Fitting a helical minibinder to a DUF1491 family protein

How can two helices cover a surface that mixes greasy side chains, charged groups and exposed backbone? Burying nonpolar surface pays only if the shapes fit and the polar groups nearby still find partners. That is the problem posed by this site on a DUF1491 family protein from Alphaproteobacteria, approached here with a 68-residue minibinder.

Target sequence: MSAFIHKKGDPDAGAIFLELESDRDSVQLLHRRFDFDENEIWECLNKGEPQPAYIISEQIEREITSDPDCWVISVQDKQARNIFKLSSEV

Starting binder: HESPAARRARRRALRRRLKIIESNLEIVKLLFQIYEASGYNEEDGQILIDQRKALEVRYAEVKAELAQ

Every structure and binding outcome here comes from computation rather than experiment. Each design is compared with the parent sequence, meaning the best one so far, and substituted residues always belong to the binder.

Design 1. Lys19, in helix 1, forms a salt bridge with target Glu38, while Ile47, in helix 2, rests against target Ile5, Lys8 and Trp71. Is the Lys19Asp, Ile47Lys variant expected to keep, gain or lose binding? Prediction: Likely to lose a great deal. No reliable bound arrangement emerges. Each substitution could bring like charges together, Asp19 near target Glu38 and Lys47 near target Lys8, but their effects cannot be separated.

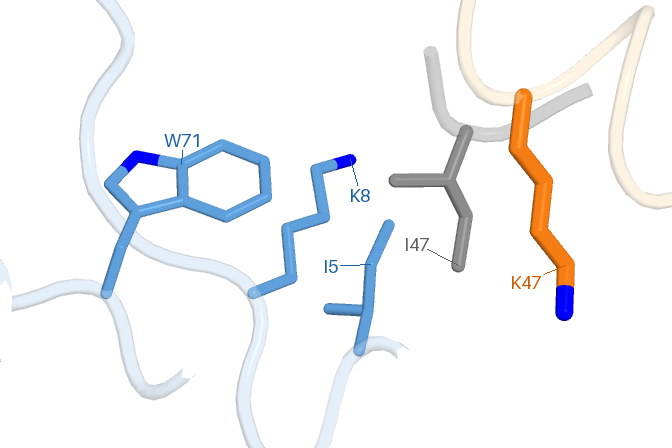
Ile47Lys, overlaid on the parent's pose by target Ile5, Lys8 and Trp71, with the old side chain gray, the new one orange and target residues blue. Each close-up shows one of several predicted models, with close polar atoms joined by dashes; the text goes by what most predictions agree on, which may be fewer bonds.

Design 2. Leu55, in helix 2, lies against Pro11 in a target loop. Would Leu55Phe hurt the binder's grip? Prediction: Yes, it would weaken binding. The ring reaches target Trp71 as well as Pro11, but binder Ile20 loses target Gly14, and binder Asn24 loses its hydrogen bond to the backbone of target Ala13. The extra bulk may shift the binder against this loop.

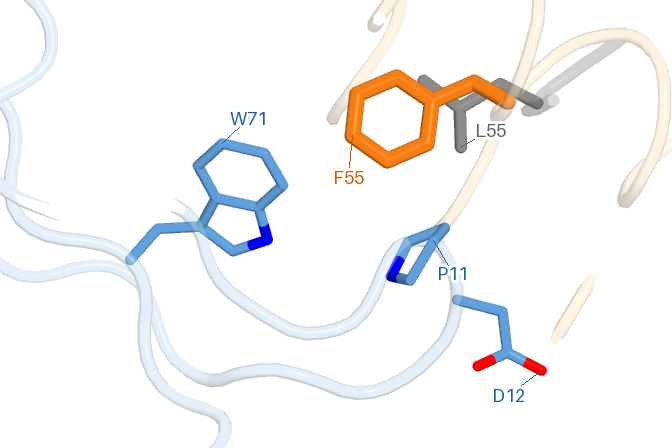
Leu55Phe with target Pro11, Asp12 and Trp71.

Design 3. Glu26, in helix 1, has no lasting contact with the target. Does Glu26Arg improve complementarity at the interface? Prediction: Yes, binding improves. Arg26 forms a salt bridge with target Glu40 and touches target Leu86, although binder Asn24 gives up two hydrogen bonds to the loop backbone. Replacing a negative charge with a positive one near Glu40 probably helps. This design becomes the parent sequence.

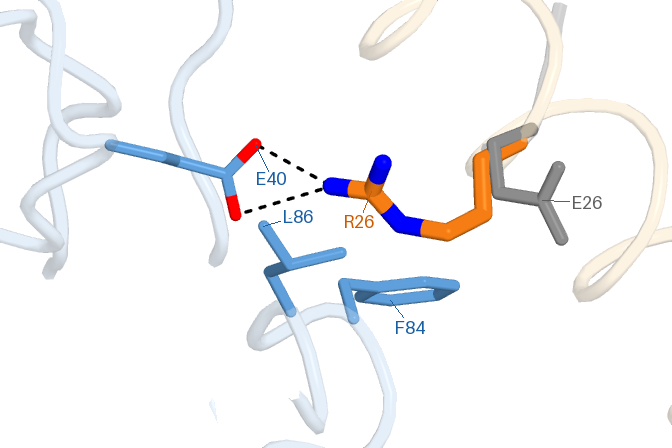
Glu26Arg with target Glu40, Phe84 and Leu86.

Design 4. Ser38, in helix 1, only grazes target Met1 and Ser2. Should Ser38Asn keep, gain or lose binding? Prediction: Likely to keep it. Asn38 hydrogen-bonds to the backbone of target Met1, but a bond to a presumably mobile chain end may be worth little. The parent retains Ser38.

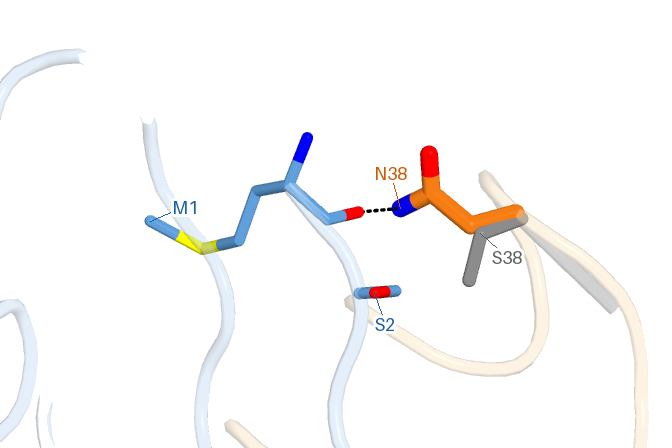
Ser38Asn with target Met1 and Ser2.

Design 5. Asn24, in helix 1, hydrogen-bonds to target Arg32. Asp44, in helix 2, touches target Ile5 and hydrogen-bonds to its backbone. Would Asn24His with Asp44His loosen the binder's hold? Prediction: Yes, it would weaken binding greatly. His24 now lies against target Ile16 and His44 against target Phe4, and both hydrogen bonds are gone. Ring contacts seem a poor exchange for those bonds, though this pair cannot show which loss matters more.

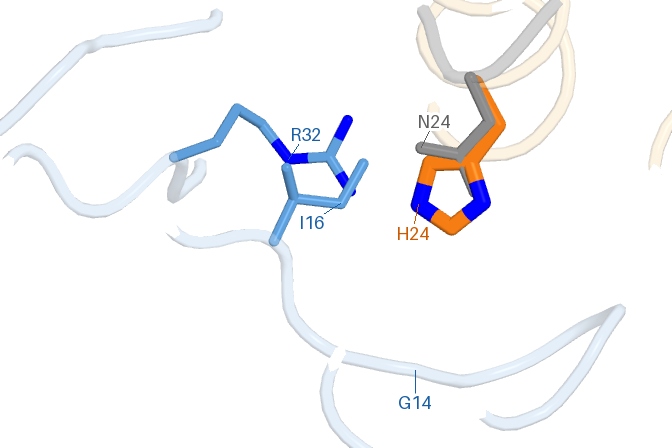
Asn24His with target Gly14, Ile16 and Arg32.

Design 6. Leu30, in helix 1, sits against Ile83 and Phe84 of a target helix. Does Leu30Thr make a better match? Prediction: No, binding is essentially unchanged. Thr30 reaches both residues, so a smaller side chain apparently suffices. The parent keeps Leu30.

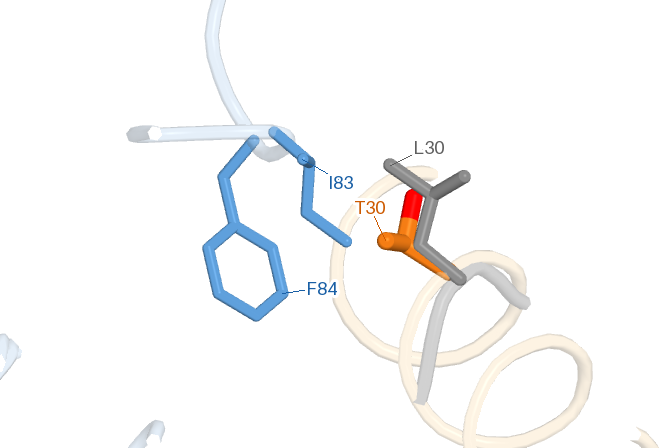
Leu30Thr with target Ile83 and Phe84.

Design 7. In the current parent, Lys19 touches target Glu38 without a salt bridge. Is Lys19His expected to keep, gain or lose binding? Prediction: Likely to keep it. His19 hydrogen-bonds to Glu38, and binder Asn24 regains its bonds to the backbone of target Pro11 and Ala13, with no net benefit. A full positive charge seems optional here. Lys19 stays.

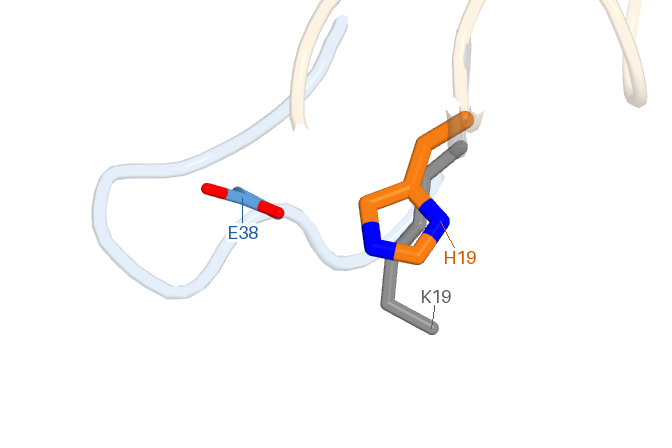
Lys19His with target Glu38.

Design 8. Leu30 contacts target Ile83 and Phe84, and Asp44 bonds to the backbone of target Ile5. Would combining Leu30Thr and Asp44His hurt the grip? Prediction: Yes, it would weaken binding. Thr30 keeps its partners, whereas His44 trades Ile5 for target Phe4. Since Leu30Thr alone is neutral in this parent, suspicion falls on His44 and the lost backbone bond.

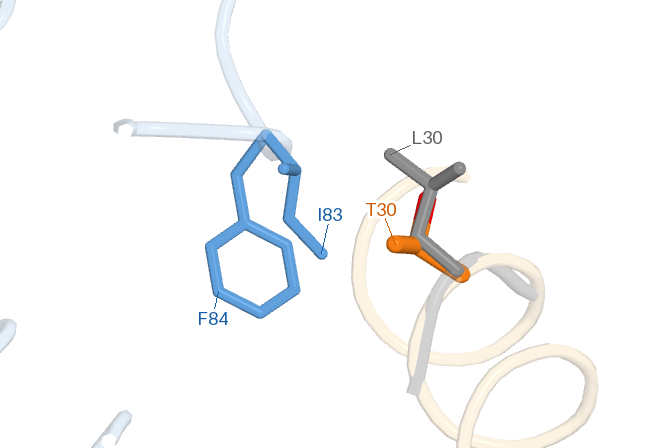
Leu30Thr with target Ile83 and Phe84.

Design 9. Gln51, in helix 2, touches target Pro11 and Trp71 and hydrogen-bonds to the Pro11 backbone. Does Gln51Thr improve the fit? Prediction: Yes, binding improves. Thr51 gives up the hydrogen bond but still touches both residues. Binder Asn24 now bonds to the Pro11 backbone, and binder Ala54 reaches the same proline. A compact side chain may let the helices settle closer to the loop. This is the new parent sequence.

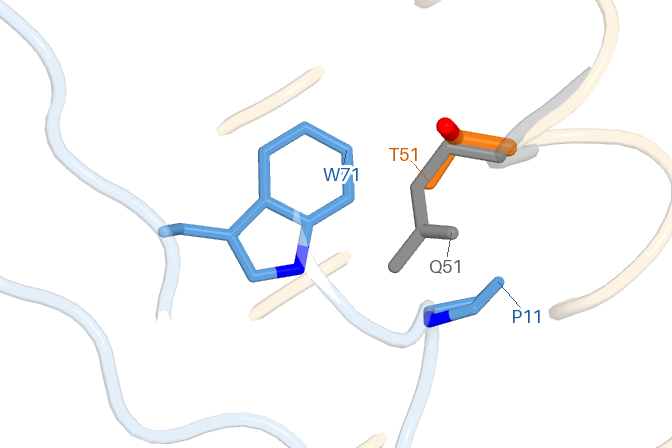
Gln51Thr with target Pro11 and Trp71.

Design 10. Tyr35, in helix 1, and Leu48, in helix 2, lie against Ala3 and Ile5, respectively, of the target's first strand. Will Tyr35Gln with Leu48Thr keep, gain or lose binding? Prediction: Likely to gain binding. Gln35 hydrogen-bonds to the Ala3 backbone, while Thr48 only brushes Ile5. Binder Arg16 gains a bond to the backbone of target Asp35 and binder Lys19 regains its salt bridge, but binder Asp44 loses its bond to Ile5. An amide may suit the exposed strand backbone, though neither substitution can be credited alone. Both pass into the parent sequence.

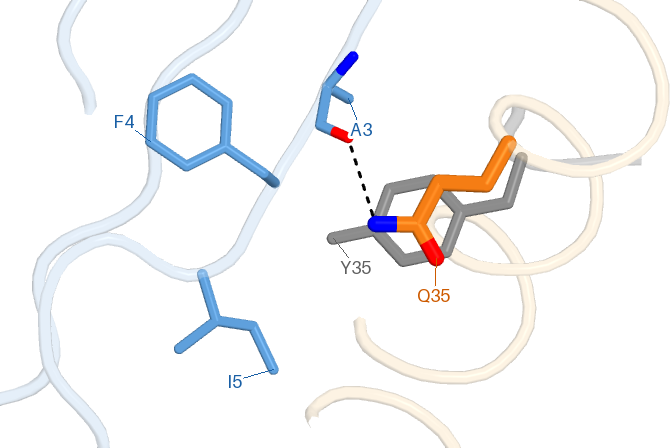
Tyr35Gln with target Ala3, Phe4 and Ile5.

Design 11. Leu30 now contacts only target Phe84. Would Leu30Thr weaken the hold in this setting? Prediction: No, binding should hold steady. Thr30 preserves the contact, again suggesting that leucine's full length is unnecessary. The parent is unchanged.

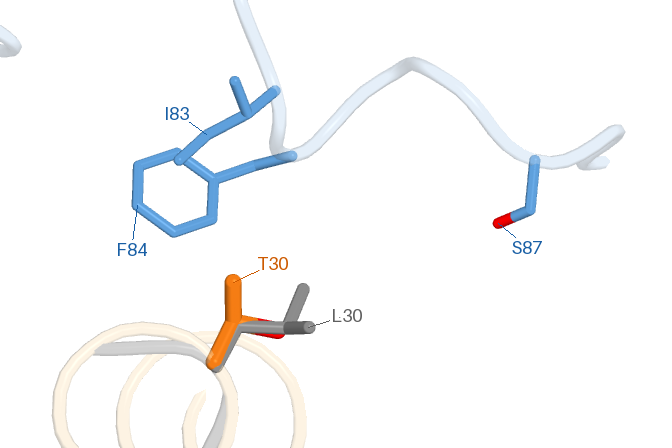
Leu30Thr with target Ile83, Phe84 and Ser87.

Design 12. Gln35 hydrogen-bonds to the backbone of target Ala3. Does Gln35Lys improve complementarity? Prediction: No, binding worsens sharply. Lys35 retains the bond, while binder Asn24 loses target Trp71 and binder Ile47 replaces Thr51 against target Lys8. These shifts hardly explain so large a drop. One possibility is the cost of placing a charge beside a largely nonpolar stretch of strand.

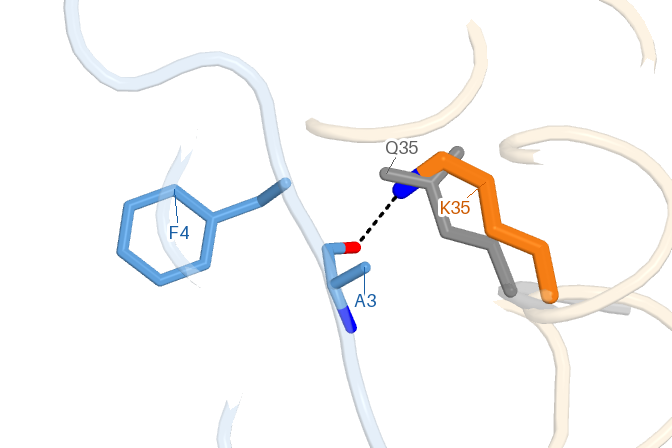
Gln35Lys with target Ala3 and Phe4.

Design 13. Ile47 now rests on target Ile5 alone. Is Ile47Glu expected to keep, gain or lose binding? Prediction: Likely to keep it. Glu47 scarcely reaches Ile5, so this hydrophobic contact appears dispensable. An acid may be tolerated because target Lys8 is nearby, although no salt bridge appears. The parent keeps Ile47.

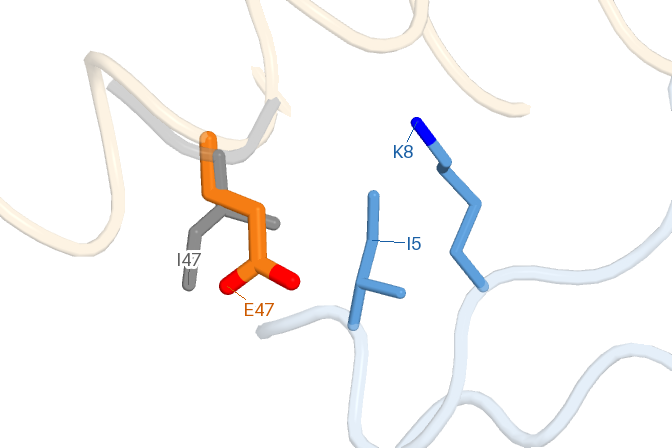
Ile47Glu with target Ile5 and Lys8.

Design 14. Asp44 now touches only target Phe4. Would Asp44Glu hurt the grip? Prediction: No, binding should stay about the same. Glu44 makes the same contact, and with no backbone bond left to disturb, the added length probably matters little. Asp44 remains.

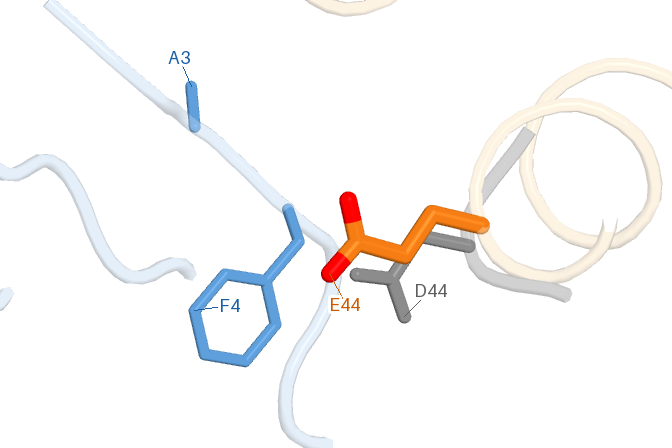
Asp44Glu with target Ala3 and Phe4.

Design 15. Leu55 now touches target Pro11 and Trp71. Does Leu55Val give a closer match? Prediction: No, binding is about the same. Val55 keeps both partners, while gains and losses elsewhere seem to cancel. The position appears to accept a smaller aliphatic group more readily than the ring of design 2. Leu55 stays.

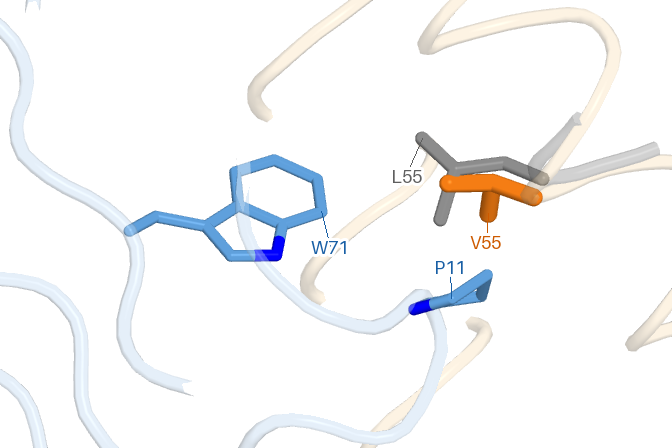
Leu55Val with target Pro11 and Trp71.

Design 16. Arg17, in helix 1, forms a salt bridge with target Asp12, and Asp44 touches target Phe4. Should Arg17Lys with Asp44His keep, gain or lose binding? Prediction: Likely to keep it. Lys17 preserves the salt bridge and His44 the Phe4 contact, although binder Arg58 loses its bridge to target Asp10. Unlike in designs 5 and 8, histidine displaces no backbone bond, which may explain why it is tolerated. Neither substitution is carried forward.

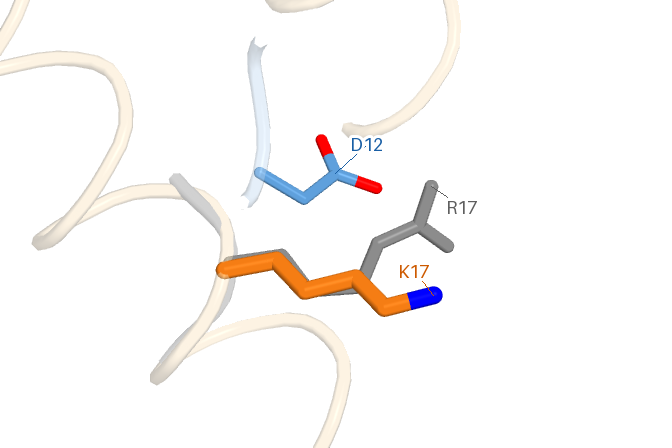
Arg17Lys with target Asp12.

Design 17. Thr51 now nestles among target Ile5, Lys8 and Trp71. Would Thr51Leu loosen the binder's hold? Prediction: Yes, it would weaken binding. Leu51 retains only Trp71, binder Leu31 loses target Ile73, and binder Arg16 loses its backbone bond. Since threonine also outperforms glutamine, the space probably favors a short side chain over a longer one, whether polar or greasy.

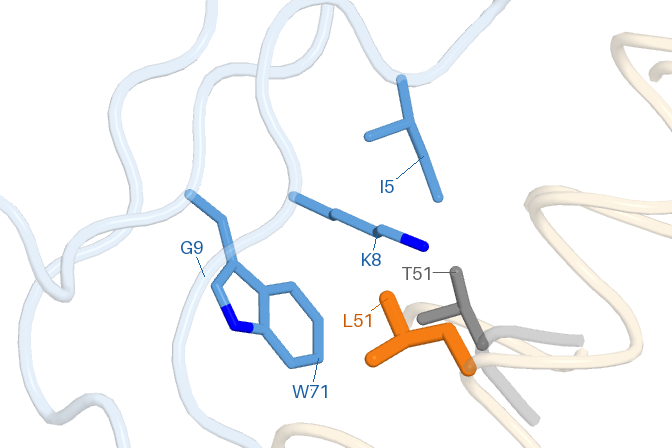
Thr51Leu with target Ile5, Lys8, Gly9 and Trp71.

Design 18. Arg26 forms a salt bridge with target Glu40, hydrogen-bonds to the backbone of target Phe84 and touches target Ser88. Does Arg26Lys improve complementarity? Prediction: No, binding is essentially unchanged. Lys26 holds no lasting contact, yet little is lost. The gain in design 3 may therefore owe more to removing the acid, or to positive charge in general, than to arginine's particular bonds. The parent keeps Arg26.

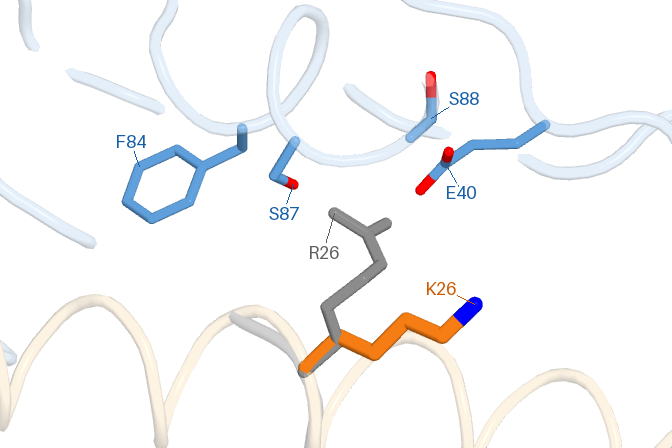
Arg26Lys with target Glu40, Phe84, Ser87 and Ser88.

The best sequence overall is design 10, which carries Glu26Arg, Tyr35Gln, Leu48Thr and Gln51Thr. It is predicted to bind far better than the starting binder, with a confidently modelled interface.

Final binder: HESPAARRARRRALRRRLKIIESNLRIVKLLFQIQEASGYNEEDGQITIDTRKALEVRYAEVKAELAQ

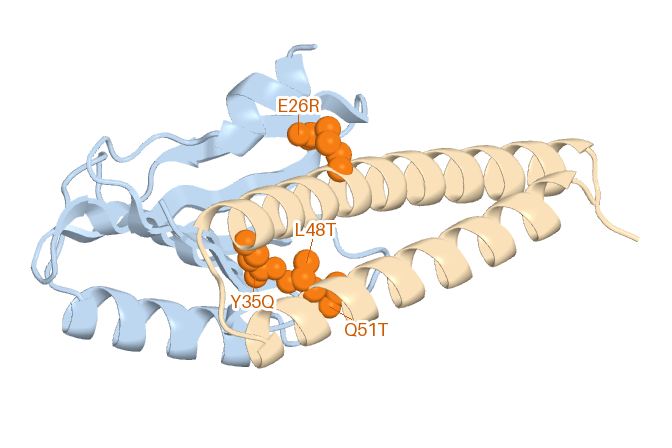
The whole final complex, with the target pale blue, the binder pale orange and side chains that differ from the start as orange spheres.

What does this target want? The modelled interface has a nonpolar center, where binder Ile27, Leu30, Leu31 and Ile34 cover target Ala3, Ile5, Ile73, Ile83 and Phe84. Only position 30 is varied among these, and it accepts threonine. Around the center, binder Arg17 and Arg58 pair with target Asp12, Lys19 with target Glu38, and Arg26 with target Glu40. Binder Ser23 and Asn24 hydrogen-bond to target Arg32, and Asn24 also bonds to the loop backbone.

The predictions favor a basic residue at binder position 26, compact threonine at 51, leucine or valine at 55, and neutral glutamine at 35 together with threonine at 48. They support keeping Asn24, a basic residue at 17 and a hydrogen-bond donor at 19. Position 38 seems permissive, as does 44 once its backbone bond is gone. The predictions argue against an acid at 26, lysine at 35, leucine at 51 and phenylalanine at 55, and against the pairs Asp19 with Lys47 and His24 with His44. Across these designs, suitable size and charge count for more in predicted binding than an extra contact does.